Student: What is the starting design, and how does it sit on its target?

Tutor: It is a 93-residue helical minibinder against a bacterial single-stranded DNA-binding protein. All structures here are predicted, and every effect on binding is a computed judgment of the interface, not a measurement.

Student: So these are the two chains.

Target: MSDLNLVVMAGRLAADPEFTTFASGATLCRILVTTRSTEPRRRIDVIPVVQWDPADDAVIRDMVRGDRIWVAGAVQRRFWSAEAGRTSRVEVVAHEIQRQRDRKEEDAGVDTGSSE

Starting binder: SPEERAYRRMVRELQALEASAPYPEARRAVRRQIGNARAIMSLARDFVAESPGSTPEENAKVMASAVRSIREVTDYAFAWVAEYTEEMRRRNQ

Predicted starting complex, target first:
Amino acid sequence: MSDLNLVVMAGRLAADPEFTTFASGATLCRILVTTRSTEPRRRIDVIPVVQWDPADDAVIRDMVRGDRIWVAGAVQRRFWSAEAGRTSRVEVVAHEIQRQRDRKEEDAGVDTGSSE
Amino acid sequence: SPEERAYRRMVRELQALEASAPYPEARRAVRRQIGNARAIMSLARDFVAESPGSTPEENAKVMASAVRSIREVTDYAFAWVAEYTEEMRRRNQ
């Protein structure tokens, strides 16, 4: 049977994105996404999301803590062995990241050109 | 918008797949994916509506991402029905 593994979420960045470049040349962008819900009850979750090899013009490179963010990706569980036993972490591997602008950011806006 | 048109087309494709699926479990599986497609579009519409400061281009990118995710859902439904139907034919020999 074909499988489906798809996550779509909209939230806010809990911290500035972190970038790591490995010896292989691969770049990993690590972010934390805060989601809030009221159903079935009120809760706040902070979800680890990663994006491999973001494009040079990827929107995530210009984002900061508190920005509104759209993520589409897949859930993966990474396992590794430690002296104390088997360990794992669940994370979302993003295929798509988009931003959303707050009205305040646009209002505080661009001091364009007129004085320069 | 092209994204809204693409969405409506994919929902129509899923509805046609449901109508033609030969087994109740296959029909239920397609109904679940129609529900998922609608939920994705609703989330995208809400995200865009909550961003009055965003440009039409930024909004279109969110909507395009939603459409691509719905395409994944749609492709999954078609593959699932095809594989399930093949398995059931095998059992009926």

Tutor: Yes. The binder's second and third helices lie across the target's strands, with binder Leu43, Ala44, Phe47, Val62 and Ala66 around target Trp70. The loop between these helices meets target Gln100, Arg101 and Arg103, while the third helix reaches the target's N-terminus.

Student: What does S51G/E72K do to the binder?

Tutor: The modelled interface improves, and this variant becomes the template. Loop residue Ser51 rests against target Gln100, whereas glycine only grazes it. Position 72, in the third helix, skims target Leu4, Leu6 and His95 with either charge. Glycine may ease the turn, but the contacts don't explain the gain.

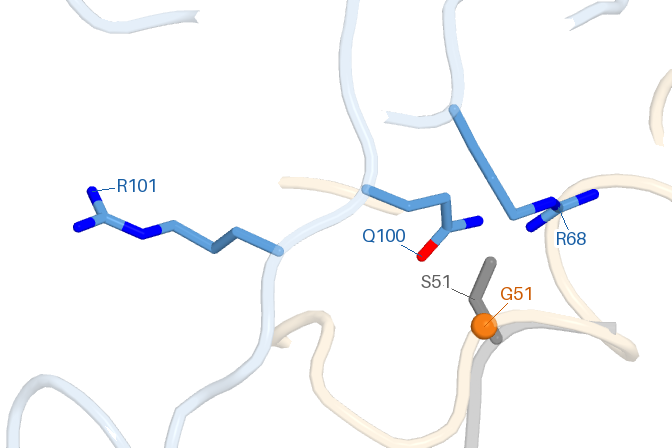
S51G beside target Arg68, Gln100 and Arg101, with the old side chain gray, the new one orange and target residues blue. Only one of the repeated predictions is pictured each time, with dashes for its possible hydrogen bonds; the text goes by what most predictions agree on, which may be fewer bonds.

Student: And F47I/S54D?

Tutor: It is a far poorer predicted binder. Phe47 lies against target Ala10, Arg68, Ile69, Trp70, Arg99 and Gln100; isoleucine retains only Ala10 and Gln100. Loop position 54 makes little contact either way. Losing the broad ring is the likelier cause, though the replacements come together.

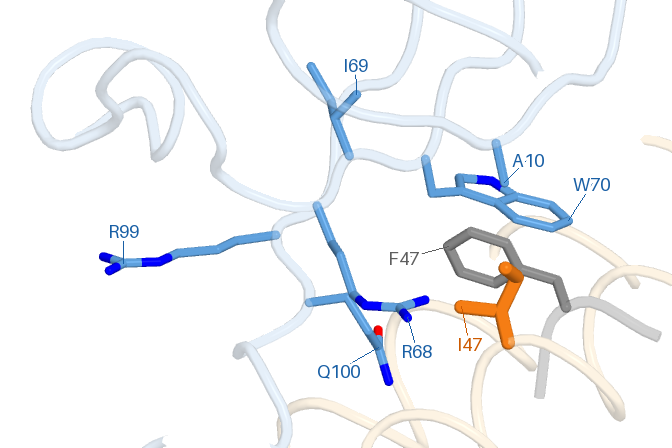
F47I with target Ala10, Arg68, Ile69, Trp70, Arg99 and Gln100.

Student: What about N59T, in the third helix?

Tutor: It is computed to be favorable and joins the template. Asn59 hardly reaches target Gln100, but threonine hydrogen-bonds to it. Binder Val48 also settles against that glutamine, Pro52 meets target Arg103, and Gly53 bonds backbone to backbone with target Arg101. Although Phe47 loses a hydrogen bond, the loop region appears better seated.

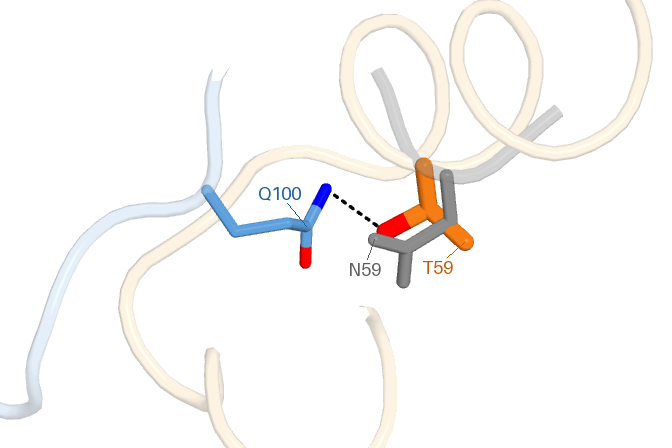
N59T beside target Gln100.

Student: How does E50W fare?

Tutor: It underperforms in silico. Both residues, at the end of the second helix, hydrogen-bond through the backbone to target Arg68. Tryptophan adds no packing and removes a negative charge near that arginine, which may explain the decline.

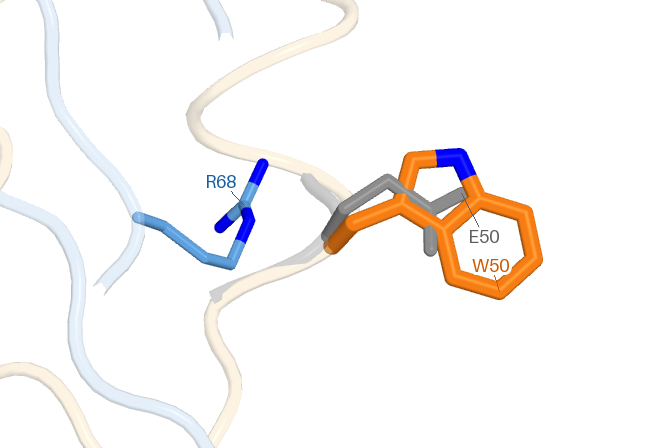
E50W beside target Arg68.

Student: And K61R/S69L, both in the third helix?

Tutor: The predicted binding is about the same, so the template stays. Arginine leans on target Gln98 as lysine does. Leucine extends serine's contact with target Leu6 to Val8 and Ala72, but binder Leu43 loses target Met9, and binder Glu58 loses a salt bridge to target Arg99.

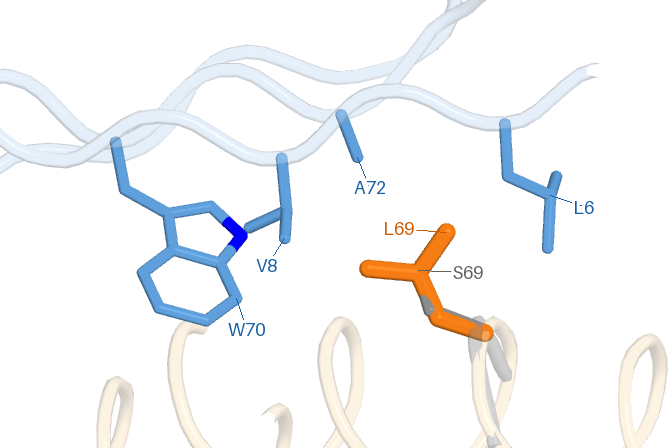
S69L with target Leu6, Val8, Trp70 and Ala72.

Student: What happens with F47H/G53W?

Tutor: The modelled interface deteriorates. Histidine keeps most of phenylalanine's neighbors, losing target Arg99. Tryptophan keeps the backbone bond and spreads along target Arg101 to Lys104, while binder Pro52 leaves target Arg103. A more polar ring or a crowded loop could be responsible.

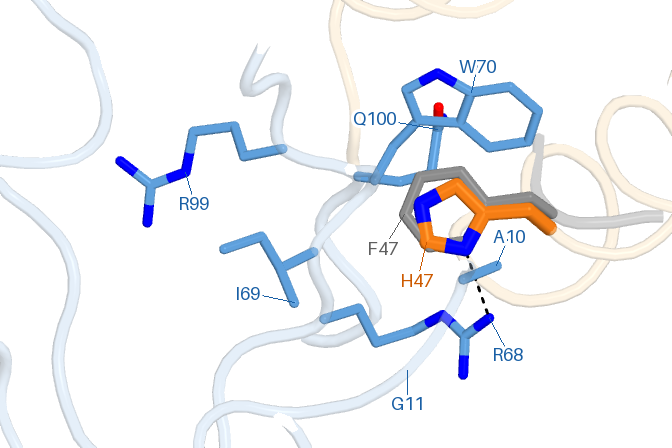
F47H with target Ala10, Gly11, Arg68, Ile69, Trp70, Arg99 and Gln100.

Student: And P22R/S69L?

Tutor: It is computed to be roughly neutral and isn't kept. Position 22 sits in a loop with no stable target contact as either residue. Leu69 again adds target Val8 and Ala72, and binder Leu43 again loses target Met9.

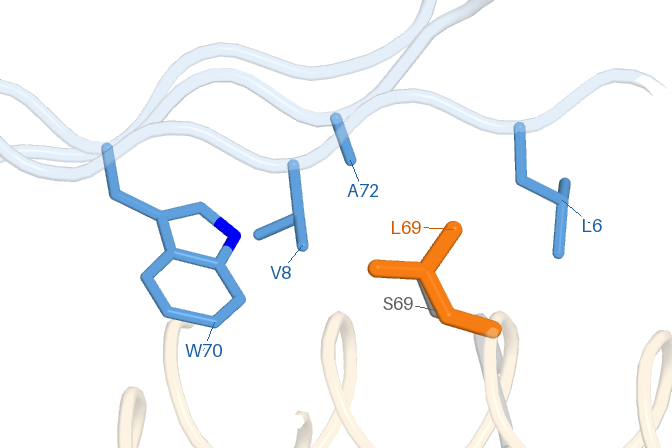
S69L among target Leu6, Val8, Trp70 and Ala72.

Student: What about S54M/Y76F?

Tutor: It performs much like the template in silico, so nothing changes. Methionine trades Ser54's hydrogen bond to the backbone of target Arg101 for packing against that residue. Phenylalanine covers target Ser2, Asp3 and Leu4 just as Tyr76 does, suggesting the hydroxyl is dispensable.

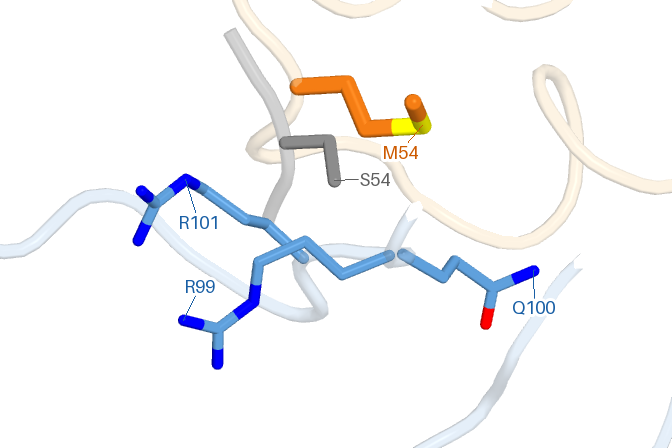
S54M with target Arg99, Gln100 and Arg101.

Student: And P56E?

Tutor: The modelled interface is essentially unchanged, and Pro56 stays. Neither residue, at the start of the third helix, makes lasting contact with the target.

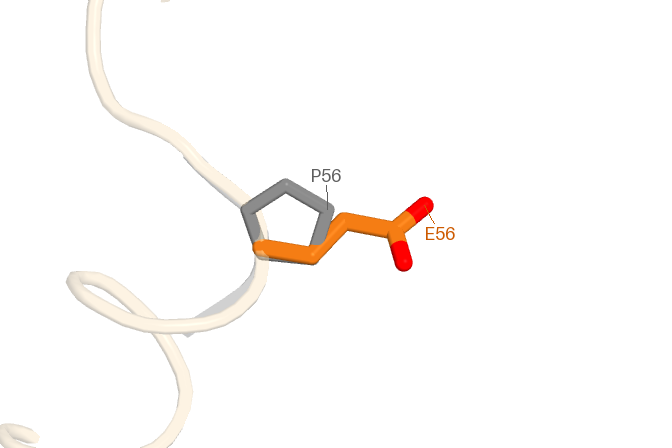
P56E, with no target residue close enough to draw.

Student: What does G51S/S54M do?

Tutor: It is a poorer predicted binder. Ser51 touches target Gln100 and takes over the bond to the Arg101 backbone that Met54 gives up. However, binder Val48 and Pro52 lose their hold on the target. Since S54M is tolerated alongside Y76F, suspicion falls on losing glycine, though that isn't isolated.

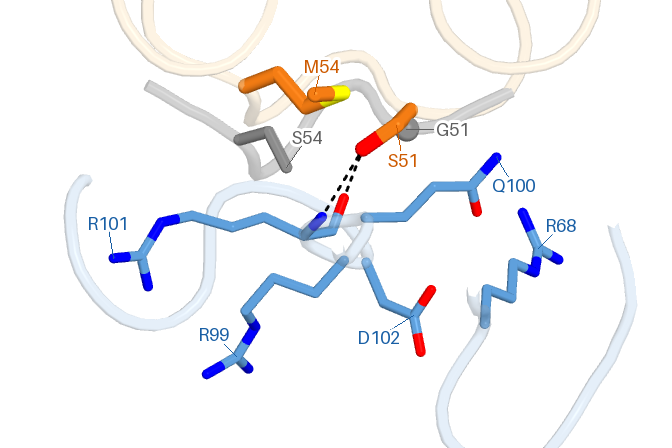
G51S/S54M with target Arg68, Arg99, Gln100, Arg101 and Asp102.

Student: And S69L alone?

Tutor: Its computed effect is about neutral, so Ser69 remains. Leucine suits the hydrophobic patch of target Leu6, Val8 and Ala72, but binder Leu43 once more loses target Met9. The gain and loss may cancel.

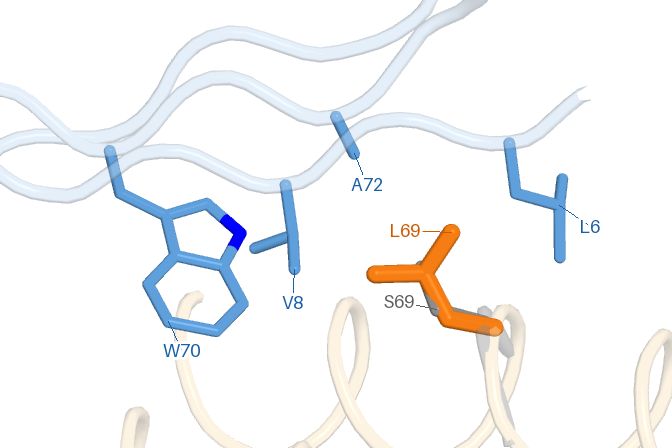
S69L alone, near target Leu6, Val8, Trp70 and Ala72.

Student: How about N36K/K61R?

Tutor: It outperforms the template in silico and replaces it. In the second helix, Asn36 has no stable contact and lysine just brushes target Leu4. Arg61 keeps lysine's contact with target Gln98, while binder Ser65 trades a hydrogen bond to target Glu96 for packing. K61R shows no benefit alongside S69L, which hints at Lys36 or the combination, but the contacts offer no clear explanation.

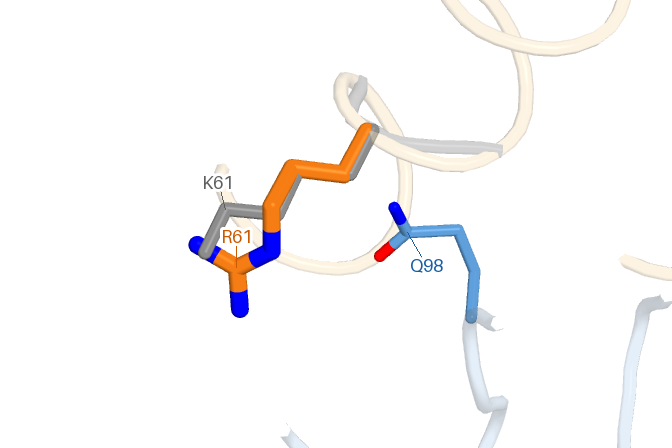
K61R beside target Gln98.

Student: And E58G/R61E?

Tutor: It is computed to be unfavorable. Glycine removes Glu58's packing and salt bridge with target Arg101, and Glu61 scarcely reaches target Gln98. Binder Gly53 and Ser54 also lose their bonds to the Arg101 backbone. Glycine may loosen the helix too, but the two replacements can't be separated.

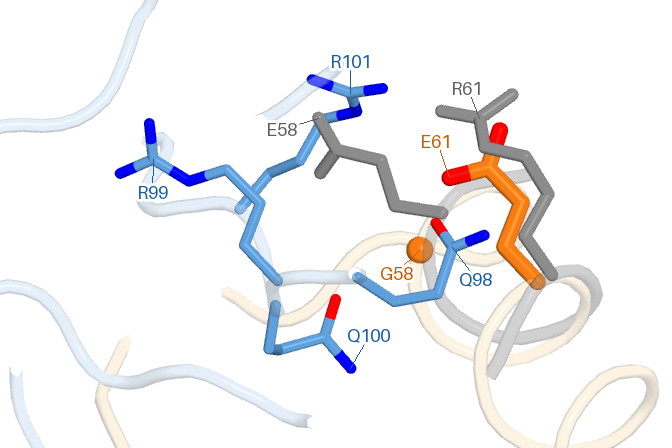
E58G/R61E with target Gln98, Arg99, Gln100 and Arg101.

Student: What about going back with T59N?

Tutor: The modelled interface deteriorates. Asparagine also hydrogen-bonds to target Gln100 here, yet binder Val48, Ser54 and Val62 all stop packing against it. Threonine's advantage therefore seems to lie in how its compact, branched shape lets neighbors gather around that glutamine.

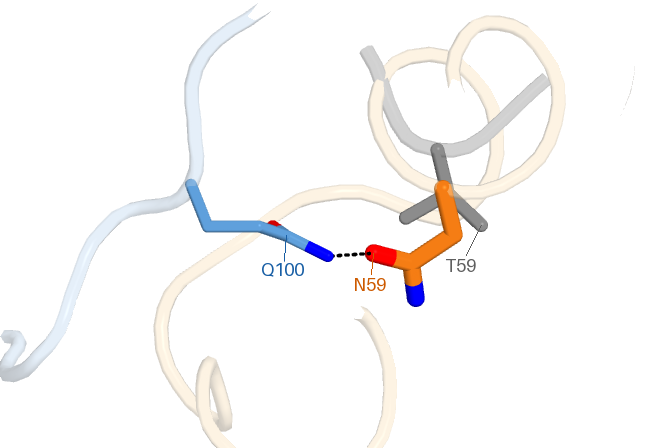
T59N beside target Gln100.

Student: And F47L/E83P?

Tutor: It underperforms by a wide margin in silico. Leucine loses target Ile69 and Arg99, along with Phe47's backbone bond to target Arg68. Proline abandons Glu83's contacts with target Met1 and Ser2, and may distort the third helix. Either could be costly.

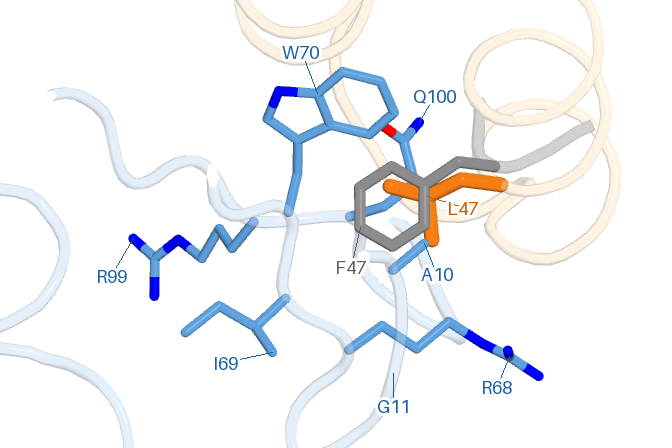
F47L with target Ala10, Gly11, Arg68, Ile69, Trp70, Arg99 and Gln100.

Student: What happens with L43R/Y76V?

Tutor: It is computed to be strongly unfavorable. Leu43 covers target Val8, Met9, Ala10 and Trp70; arginine loses the first two and brings positive charge near target Arg68. Valine keeps only target Leu4 from Tyr76's contacts. Repulsion and lost packing could both contribute.

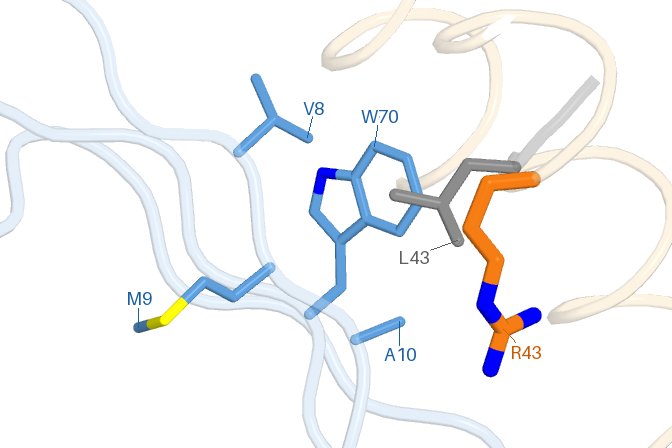
L43R with target Val8, Met9, Ala10 and Trp70.

Student: And L43W/P52E?

Tutor: It is a poorer predicted binder. Glu52 keeps proline's contact with target Arg103 and adds a salt bridge. But Trp43 only grazes target Trp70, losing leucine's other contacts, and binder Ile40 leaves target Val8. Tryptophan is probably too bulky here, though it isn't tested alone.

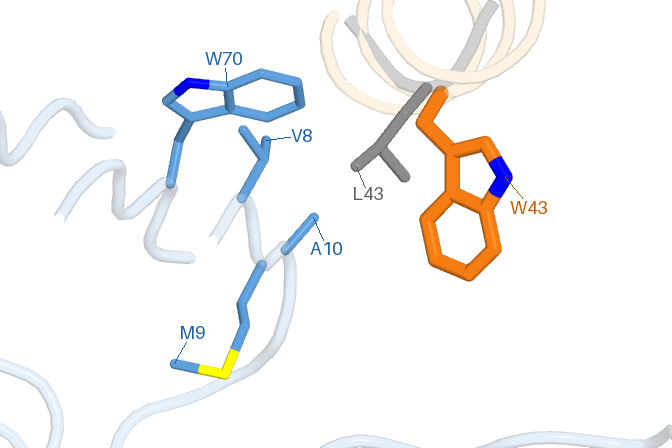
L43W with target Val8, Met9, Ala10 and Trp70.

Student: Which design comes out best overall?

Tutor: The one carrying N36K/S51G/N59T/K61R/E72K. It is a far better predicted binder than the start, with a confidently modelled interface.

Its sequence: SPEERAYRRMVRELQALEASAPYPEARRAVRRQIGKARAIMSLARDFVAEGPGSTPEETARVMASAVRSIRKVTDYAFAWVAEYTEEMRRRNQ

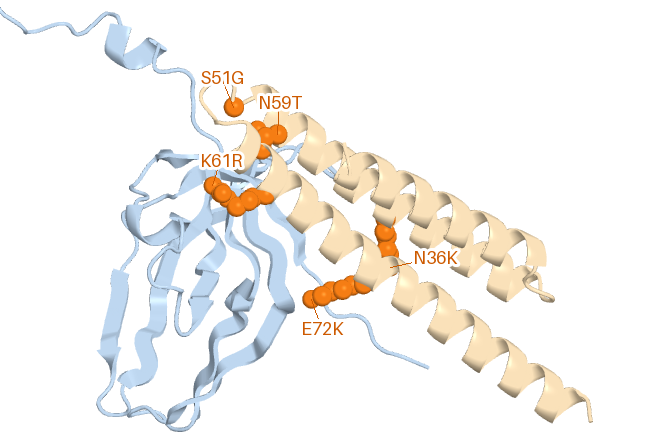
The final complex, with the target pale blue, the binder pale orange and side chains that differ from the start as orange spheres.

Student: So what does this target want from a binder?

Tutor: The predictions favor a hydrophobic center over target Val8, Ala10 and Trp70, built from a medium aliphatic side chain at binder position 43 and phenylalanine at 47, flanked by small Ala44 and Ala66. Around target Gln100, they favor Thr59 with Val48 and Val62, plus a loop that keeps Gly51 and bonds to the target's backbone.

At the edges, the favored design sets Glu50 and Glu58 against target Arg68 and Arg101, binder Arg68 against target Glu96, and Lys72 against target His95. Long, basic Arg61 lies on target Gln98, while an aromatic ring at 76 and Glu83 cover the target's N-terminus.

The predictions argue against tryptophan at 50 and asparagine at 59. From paired replacements, they also caution against charge or bulk at 43, smaller or more polar residues at 47, and glycine at 58 or proline at 83. Extra contacts alone, as with Leu69, bring no computed gain.